Researcher: Which surface of the target, a RimJ/RimL family protein N-acetyltransferase from Butyrivibrio, does this nanobody cover?

Modeller: It covers a patch where the end of a helix meets strands and loops, with aromatic side chains set among charged ones. The structures and the direction of every binding change are computed, and none is confirmed by measurement.

Researcher: The target sequence is: MKYDIVGKTIGLRKMKIDDCEKIVEWRNNERVRERYVYREKFSLEAQQKYYKEQVQTKNVFQYMICELNNNDRAIGSVVFKDYKLSDRQIEYGLFIGEDDTIGKGYGKETAQLSMELGFEKFEVDRIISSIFCDNIPSLVIHIKAGMLPCMILHDVECTDGERKDMIILEAKRKNT

The starting nanobody is: EVQLVESGGGLVQAGGSLRLSCVASGIDGFKGALAWYRQPPGNERDWVATISRRGTDYADSVKGRFTVSRDNAKNTLYLQMNSLEPEDTATYYCWDKVYEIWGQGTLVTVSS

Numbering sequentially along each chain, with no antibody scheme, what touches what?

Modeller: In the binder's CDR1, K31 rests against target Y83. In CDR2, R53 lies against target E123 and R173, while R54 forms a salt bridge with target E120. In CDR3, V98 sits against target F61, K121 and F122, Y99 meets target K58, and K97 and E100 make salt bridges. This design is the first running best.

Researcher: Is the K31M+S52H variant predicted to be worse at binding the target than the running best?

Modeller: No, it is predicted to be better, and both replacements carry forward. M31 keeps the lysine's contact with target Y83 and also reaches F61, plausibly because a flexible, uncharged chain suits aromatic rings. H52, in CDR2, only grazes target E123, as serine does, and binder R54 loses its salt bridge. This pair alone cannot apportion the credit.

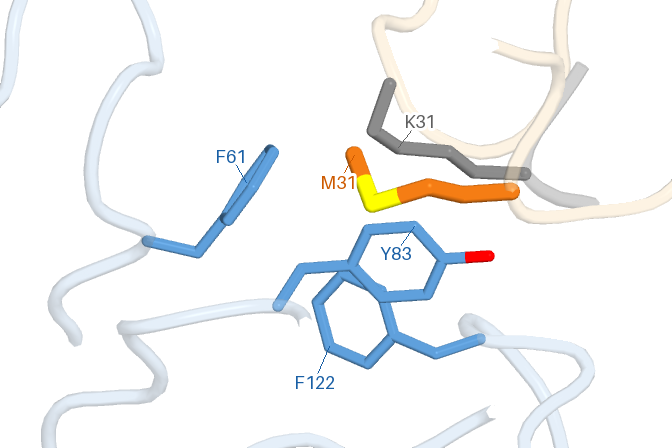
K31M beside target F61, Y83 and F122, with the old side chain gray, the new one orange and target residues blue. Each close-up shows one of several predicted models, with close polar atoms joined by dashes; the text counts only contacts that most of the models share.

Researcher: Does D28F+M31H bring about stronger predicted binding than that of the running best?

Modeller: No, predicted binding weakens, so neither is kept. In CDR1, D28 brushes target L85, whereas F28 finds no lasting partner. H31 stays against target Y83 but loses F61. That loss may matter, though either replacement could be responsible.

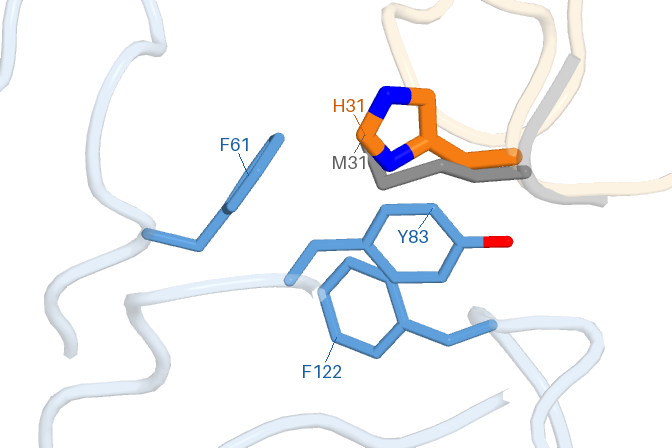
M31H with target F61, Y83 and F122.

Researcher: Would the H52N variant bind better or worse than the running best in the predictions?

Modeller: Worse, so H52 stays. Both side chains scarcely reach target E123, and binder K97 even gains a hydrogen bond to the backbone of target E120. The contacts don't explain the decline.

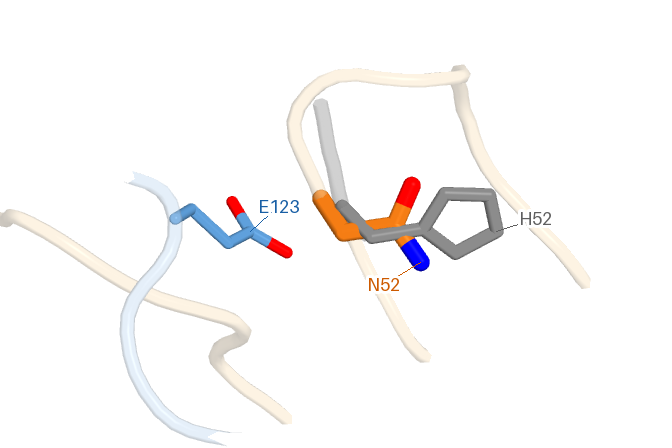
H52N with target E123.

Researcher: Is predicted binding gained or reduced with M31A?

Modeller: Greatly reduced, and M31 stays. Alanine keeps the backbone hydrogen bond with target E123 and still touches Y83, but no longer reaches F61. Since this replacement comes alone, it suggests that spanning both aromatic rings is what makes methionine valuable.

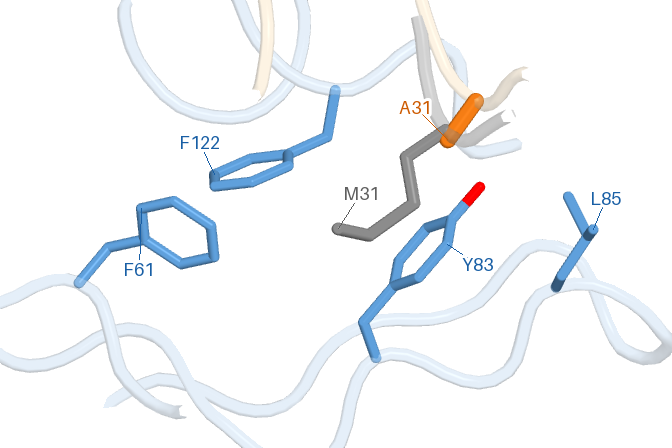
M31A with target F61, Y83, L85 and F122.

Researcher: Would you expect D28Y to loosen this binder's hold on the target?

Modeller: No, it is expected to tighten it, and this becomes the running best. Where aspartate only skims target L85, tyrosine lies against N59 and Y83 and hydrogen-bonds to the backbones of N59 and D82. Binder I27 also settles against N59. A ring with a polar tip seems suited to these loops, which offer both surface to cover and exposed backbone.

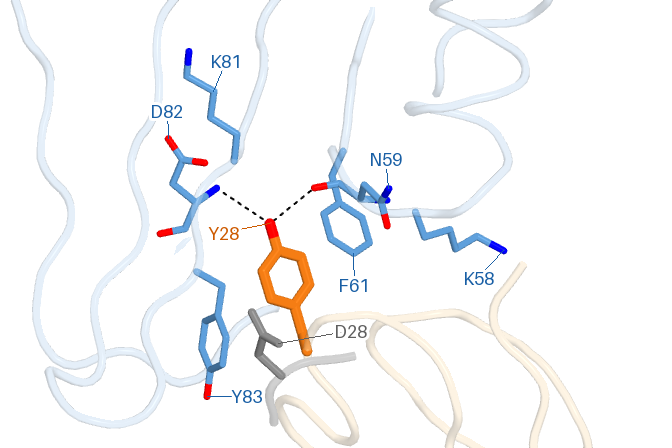
D28Y near target N59, D82 and Y83, with the old binder laid onto the new pose.

Researcher: Is the A33K+H52N variant a predicted improvement over the running best?

Modeller: No, it's a large step backward in predicted binding, and both are dropped. In CDR1, A33 grazes target E123; lysine grazes that and K121 without forming a salt bridge. N52 remains marginal, while binder Y99 loses its backbone hydrogen bond to target K58 and its contact with F61. The longer side chain may disturb the fit, but H52N is already unfavorable alone.

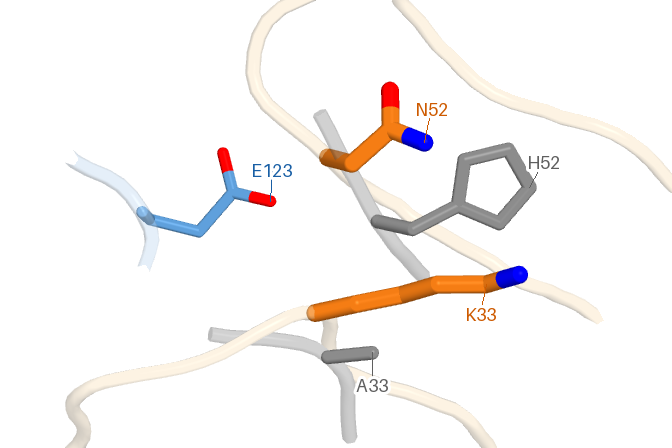
A33K+H52N with target E123.

Researcher: Is the R54K variant worse at binding than the running best, as modelled?

Modeller: No, it is modelled as better, so K54 carries forward. The arginine hydrogen-bonds to the backbone of T176, the target's last residue, while the lysine makes only glancing contact there. The charge is unchanged, and the contacts offer no clear reason for the gain.

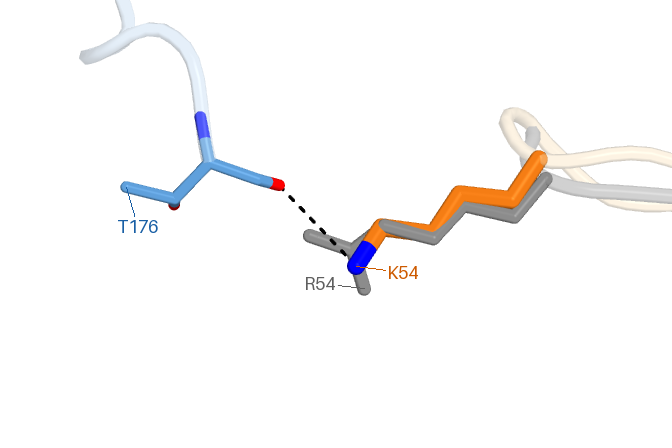
R54K with target T176.

Researcher: Does H52S bring about stronger computed binding?

Modeller: No; computed binding roughly matches the running best, which keeps H52. Either residue just brushes target E123, and a new salt bridge between binder R53 and target D125 brings no evident benefit. This reversal hints that K31M supplies the gain of the earlier K31M+S52H pair, although the background now differs.

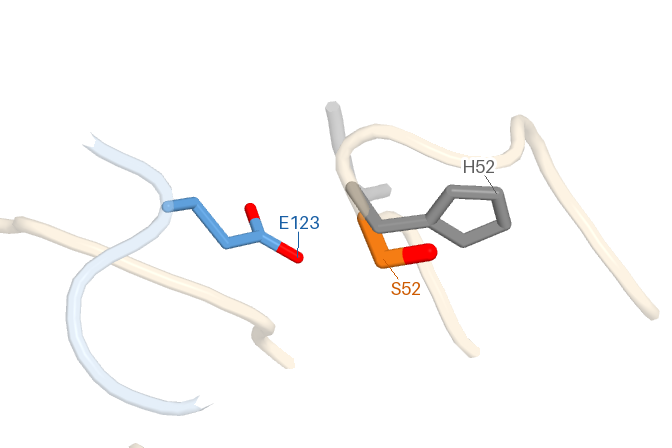
H52S with target E123.

Researcher: Would the R53D variant be expected to bind better or worse?

Modeller: Far worse, so R53 stays. Arginine lies against target E123 and R173, despite sharing the latter's charge. Aspartate forms salt bridges with target R88 and R173 and keeps the backbone hydrogen bond to E123, but puts a negative charge beside that glutamate. Binder Y28 also loses its packing against target D82. Repulsion and the shorter side chain may outweigh the new bridges.

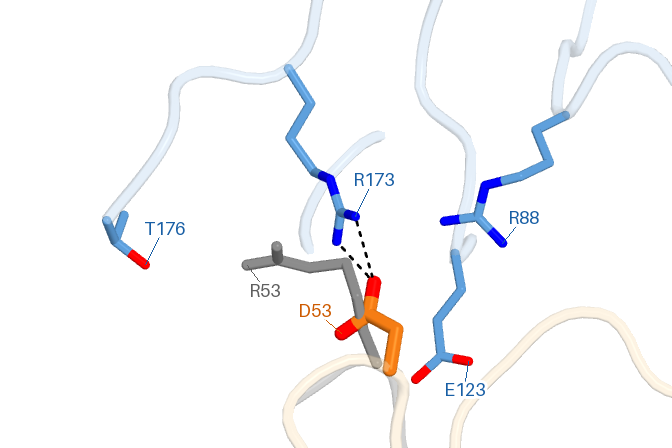
R53D with target R88, E123 and R173.

Researcher: Is binding gained or reduced with I27L+L34Q, according to the predictions?

Modeller: Gained, and both CDR1 replacements join the running best. Leucine at 27 rests against target N59, as isoleucine does, and neither residue at 34 has a steady target contact. An effect on the loop's shape is possible, but the contacts neither explain the gain nor single out a replacement.

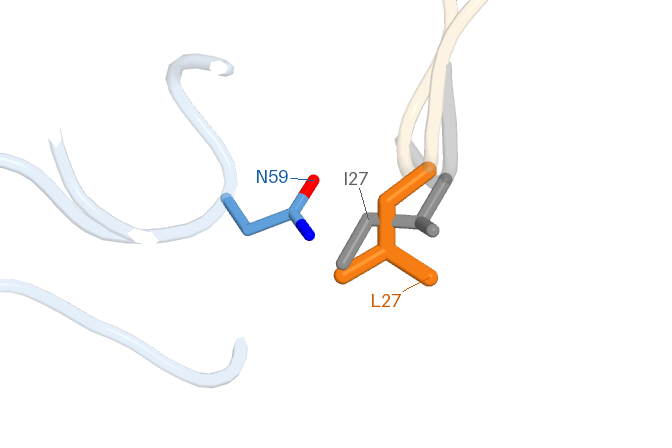
I27L with target N59.

Researcher: Would you expect Y28F+V98T to loosen the hold?

Modeller: Yes, it is expected to loosen greatly, and neither is kept. Without the hydroxyl, F28 loses both hydrogen bonds to the target's backbone and only skims N59, from which binder L27 also parts. T98 keeps valine's contacts with target F61, K121 and F122 and adds a hydrogen bond to the K121 backbone. The visible losses center on 28, but a polar group among aromatic rings could also carry a cost.

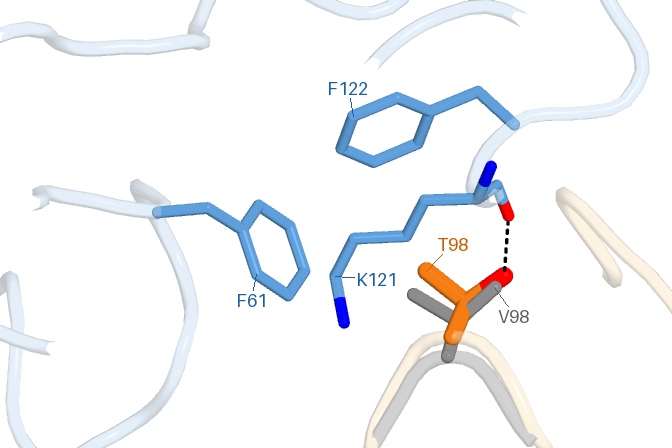
V98T with target F61, K121 and F122.

Researcher: Is the M31V+V98F variant an improvement in predicted binding?

Modeller: No, it's a long step backward in the prediction, so both are discarded. V31 touches target Y83 but misses F61. F98 retains F61 and F122 but no longer rests against K121, and binder K97 switches its salt bridge from target E120 to E123. Valine may be too short at 31, phenylalanine too bulky at 98, or both.

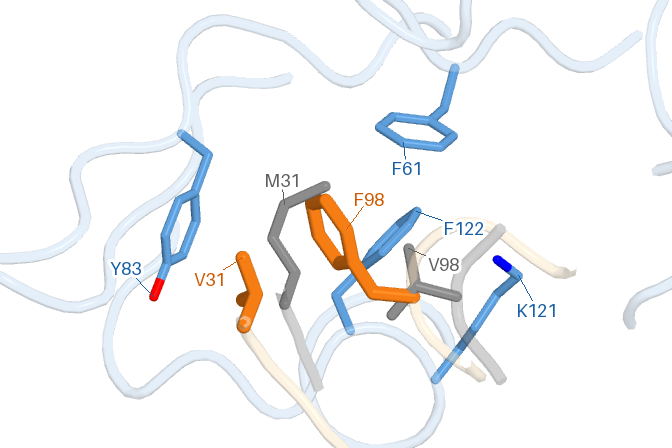
V98F+M31V with target F61, Y83, K121 and F122.

Researcher: Is the Y28R+R53N variant predicted to bind worse than the running best?

Modeller: Yes, much worse, and the running best stands. R28 gives up the tyrosine's contacts with target N59, D82 and Y83 and merely grazes L85. N53 trades target R173 for R88 and adds a hydrogen bond to the E123 backbone. Losing the tyrosine is a plausible cause, though the two effects cannot be separated.

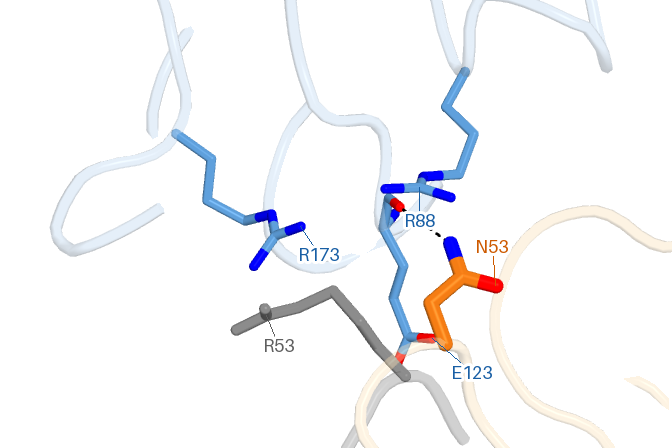
R53N with target R88, E123 and R173.

Researcher: Does Y99N bring about stronger binding in the predictions?

Modeller: No, predicted binding weakens, and Y99 stays. Asparagine preserves the backbone hydrogen bond and side-chain contact with target K58 but loses F61. Neighboring binder E100 also loses its salt bridge with target K121. The ring probably helps by covering F61 and steadying CDR3.

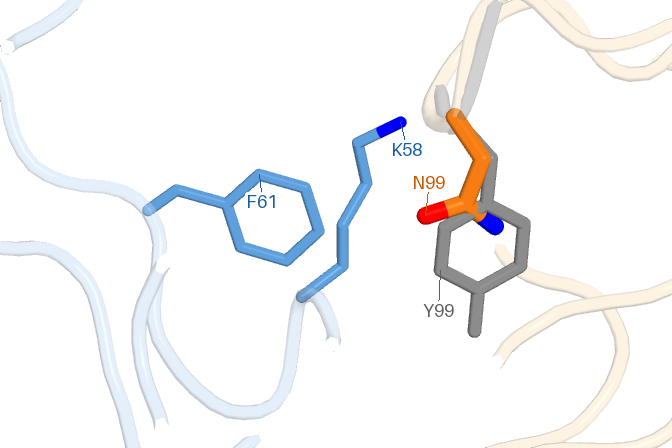
Y99N with target K58 and F61.

Researcher: Would the Y28D variant bind better or worse, as computed?

Modeller: Far worse, so the reversal is not kept. Aspartate again just brushes target L85, abandoning N59, D82 and Y83, and binder L27 leaves N59 too. A new backbone hydrogen bond between binder G32 and target F122 evidently does not compensate.

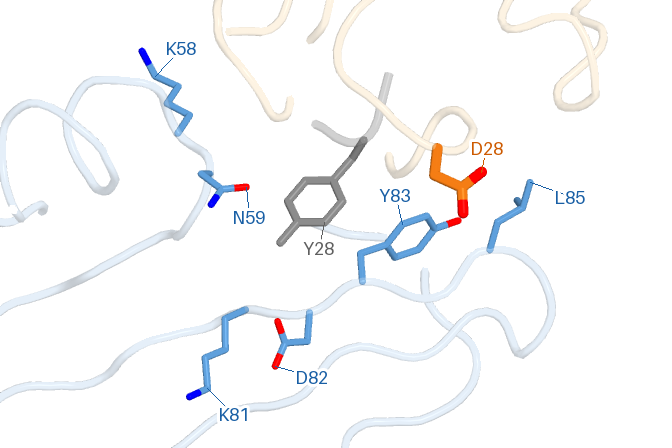
Y28D with target N59, D82, Y83 and L85.

Researcher: Is predicted binding gained or reduced with Y28N?

Modeller: Sharply reduced, and Y28 remains. Asparagine only skims target Y83 and L85, and the tyrosine's hydrogen bonds and the L27 contact with target N59 disappear. Because this residue is neutral, aspartate's charge is unlikely to be the whole problem. Both probably lack the reach and ring surface of tyrosine.

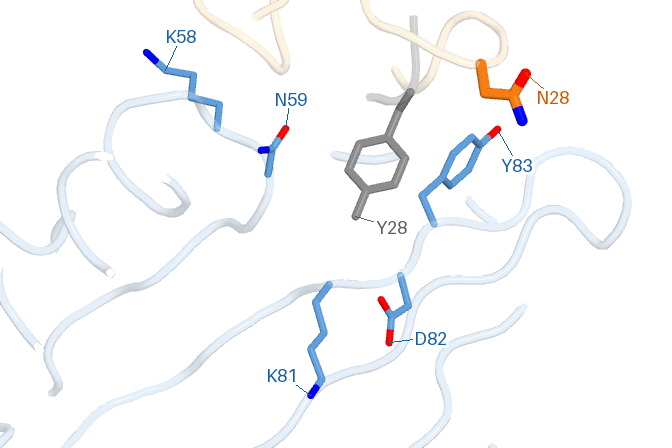
Y28N with target N59, D82 and Y83.

Researcher: Would you expect Y28D+M31A to loosen the binder's hold?

Modeller: Yes, the expected hold is much looser, and neither carries forward. D28 loses target N59, D82 and Y83, while A31 keeps Y83 but loses F61. Binder V98 also stops packing against target K121. Each replacement is strongly unfavorable alone, and together they strip away much of CDR1's contact.

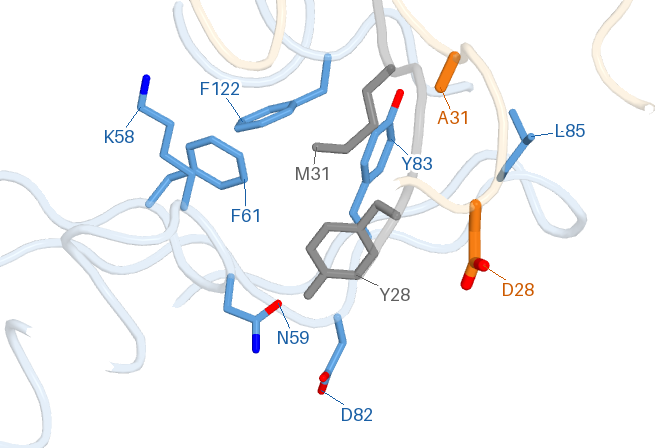
Y28D+M31A with target N59, F61, D82 and Y83.

Researcher: Is the G32F+Y99H variant a predicted improvement over the running best?

Modeller: No, it's a major predicted step backward, and both are dropped. In the running best, G32 of CDR1 lies just within reach of target K121, F122 and E123, and Y99 rests on K58 and F61. The variant has no reliable modelled placement, so its contacts cannot be read. A ring might not fit where glycine sits, but that is conjecture.

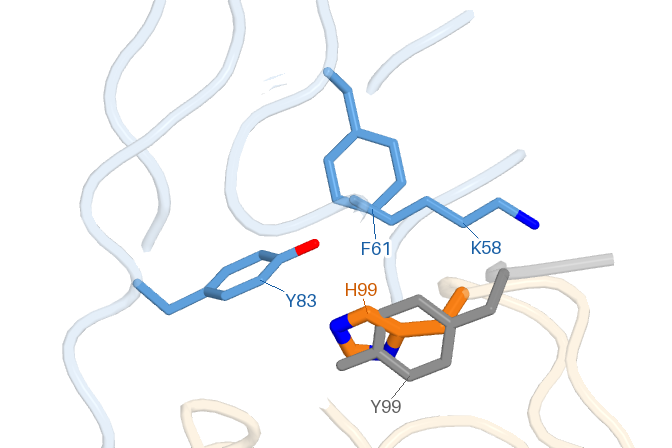
Y99H with target K58, F61 and Y83.

Researcher: Which design is best overall?

Modeller: The one carrying I27L+D28Y+K31M+L34Q+S52H+R54K, which has a confidently modelled interface and is predicted to bind far better than the start.

Its sequence is: EVQLVESGGGLVQAGGSLRLSCVASGLYGFMGAQAWYRQPPGNERDWVATIHRKGTDYADSVKGRFTVSRDNAKNTLYLQMNSLEPEDTATYYCWDKVYEIWGQGTLVTVSS

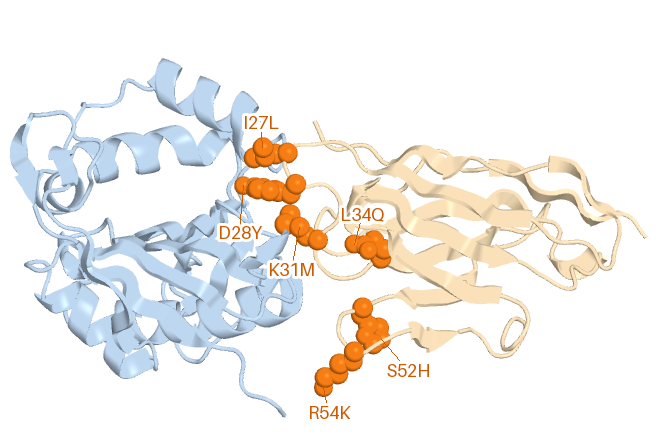
The whole final complex, with the target pale blue, the binder pale orange and side chains that differ from the start as orange spheres.

Researcher: What does this target want from a binder?

Modeller: The predictions favor covering its aromatic patch while bonding to the nearby backbone. The clearest preferences are tyrosine at binder position 28, reaching target N59, D82 and Y83, and a long, flexible, nonpolar methionine at 31, spanning F61 and Y83. They also favor tyrosine at 99, against target K58 and F61, and arginine over aspartate at 53, beside E123. Compact V98 and the salt bridges of K97 and E100 complete the interface, although no variant tests them singly. Lysine is preferred to arginine at 54, and histidine or serine to asparagine at 52, for reasons the contacts leave open.

The predictions argue against short side chains at 28, 31 and 99 and a negative charge at 53. Added bulk at 32, 33 or 98 is suspect, though only seen in paired replacements. Extra salt bridges or hydrogen bonds do not by themselves ensure better predicted binding, especially when packing is lost elsewhere.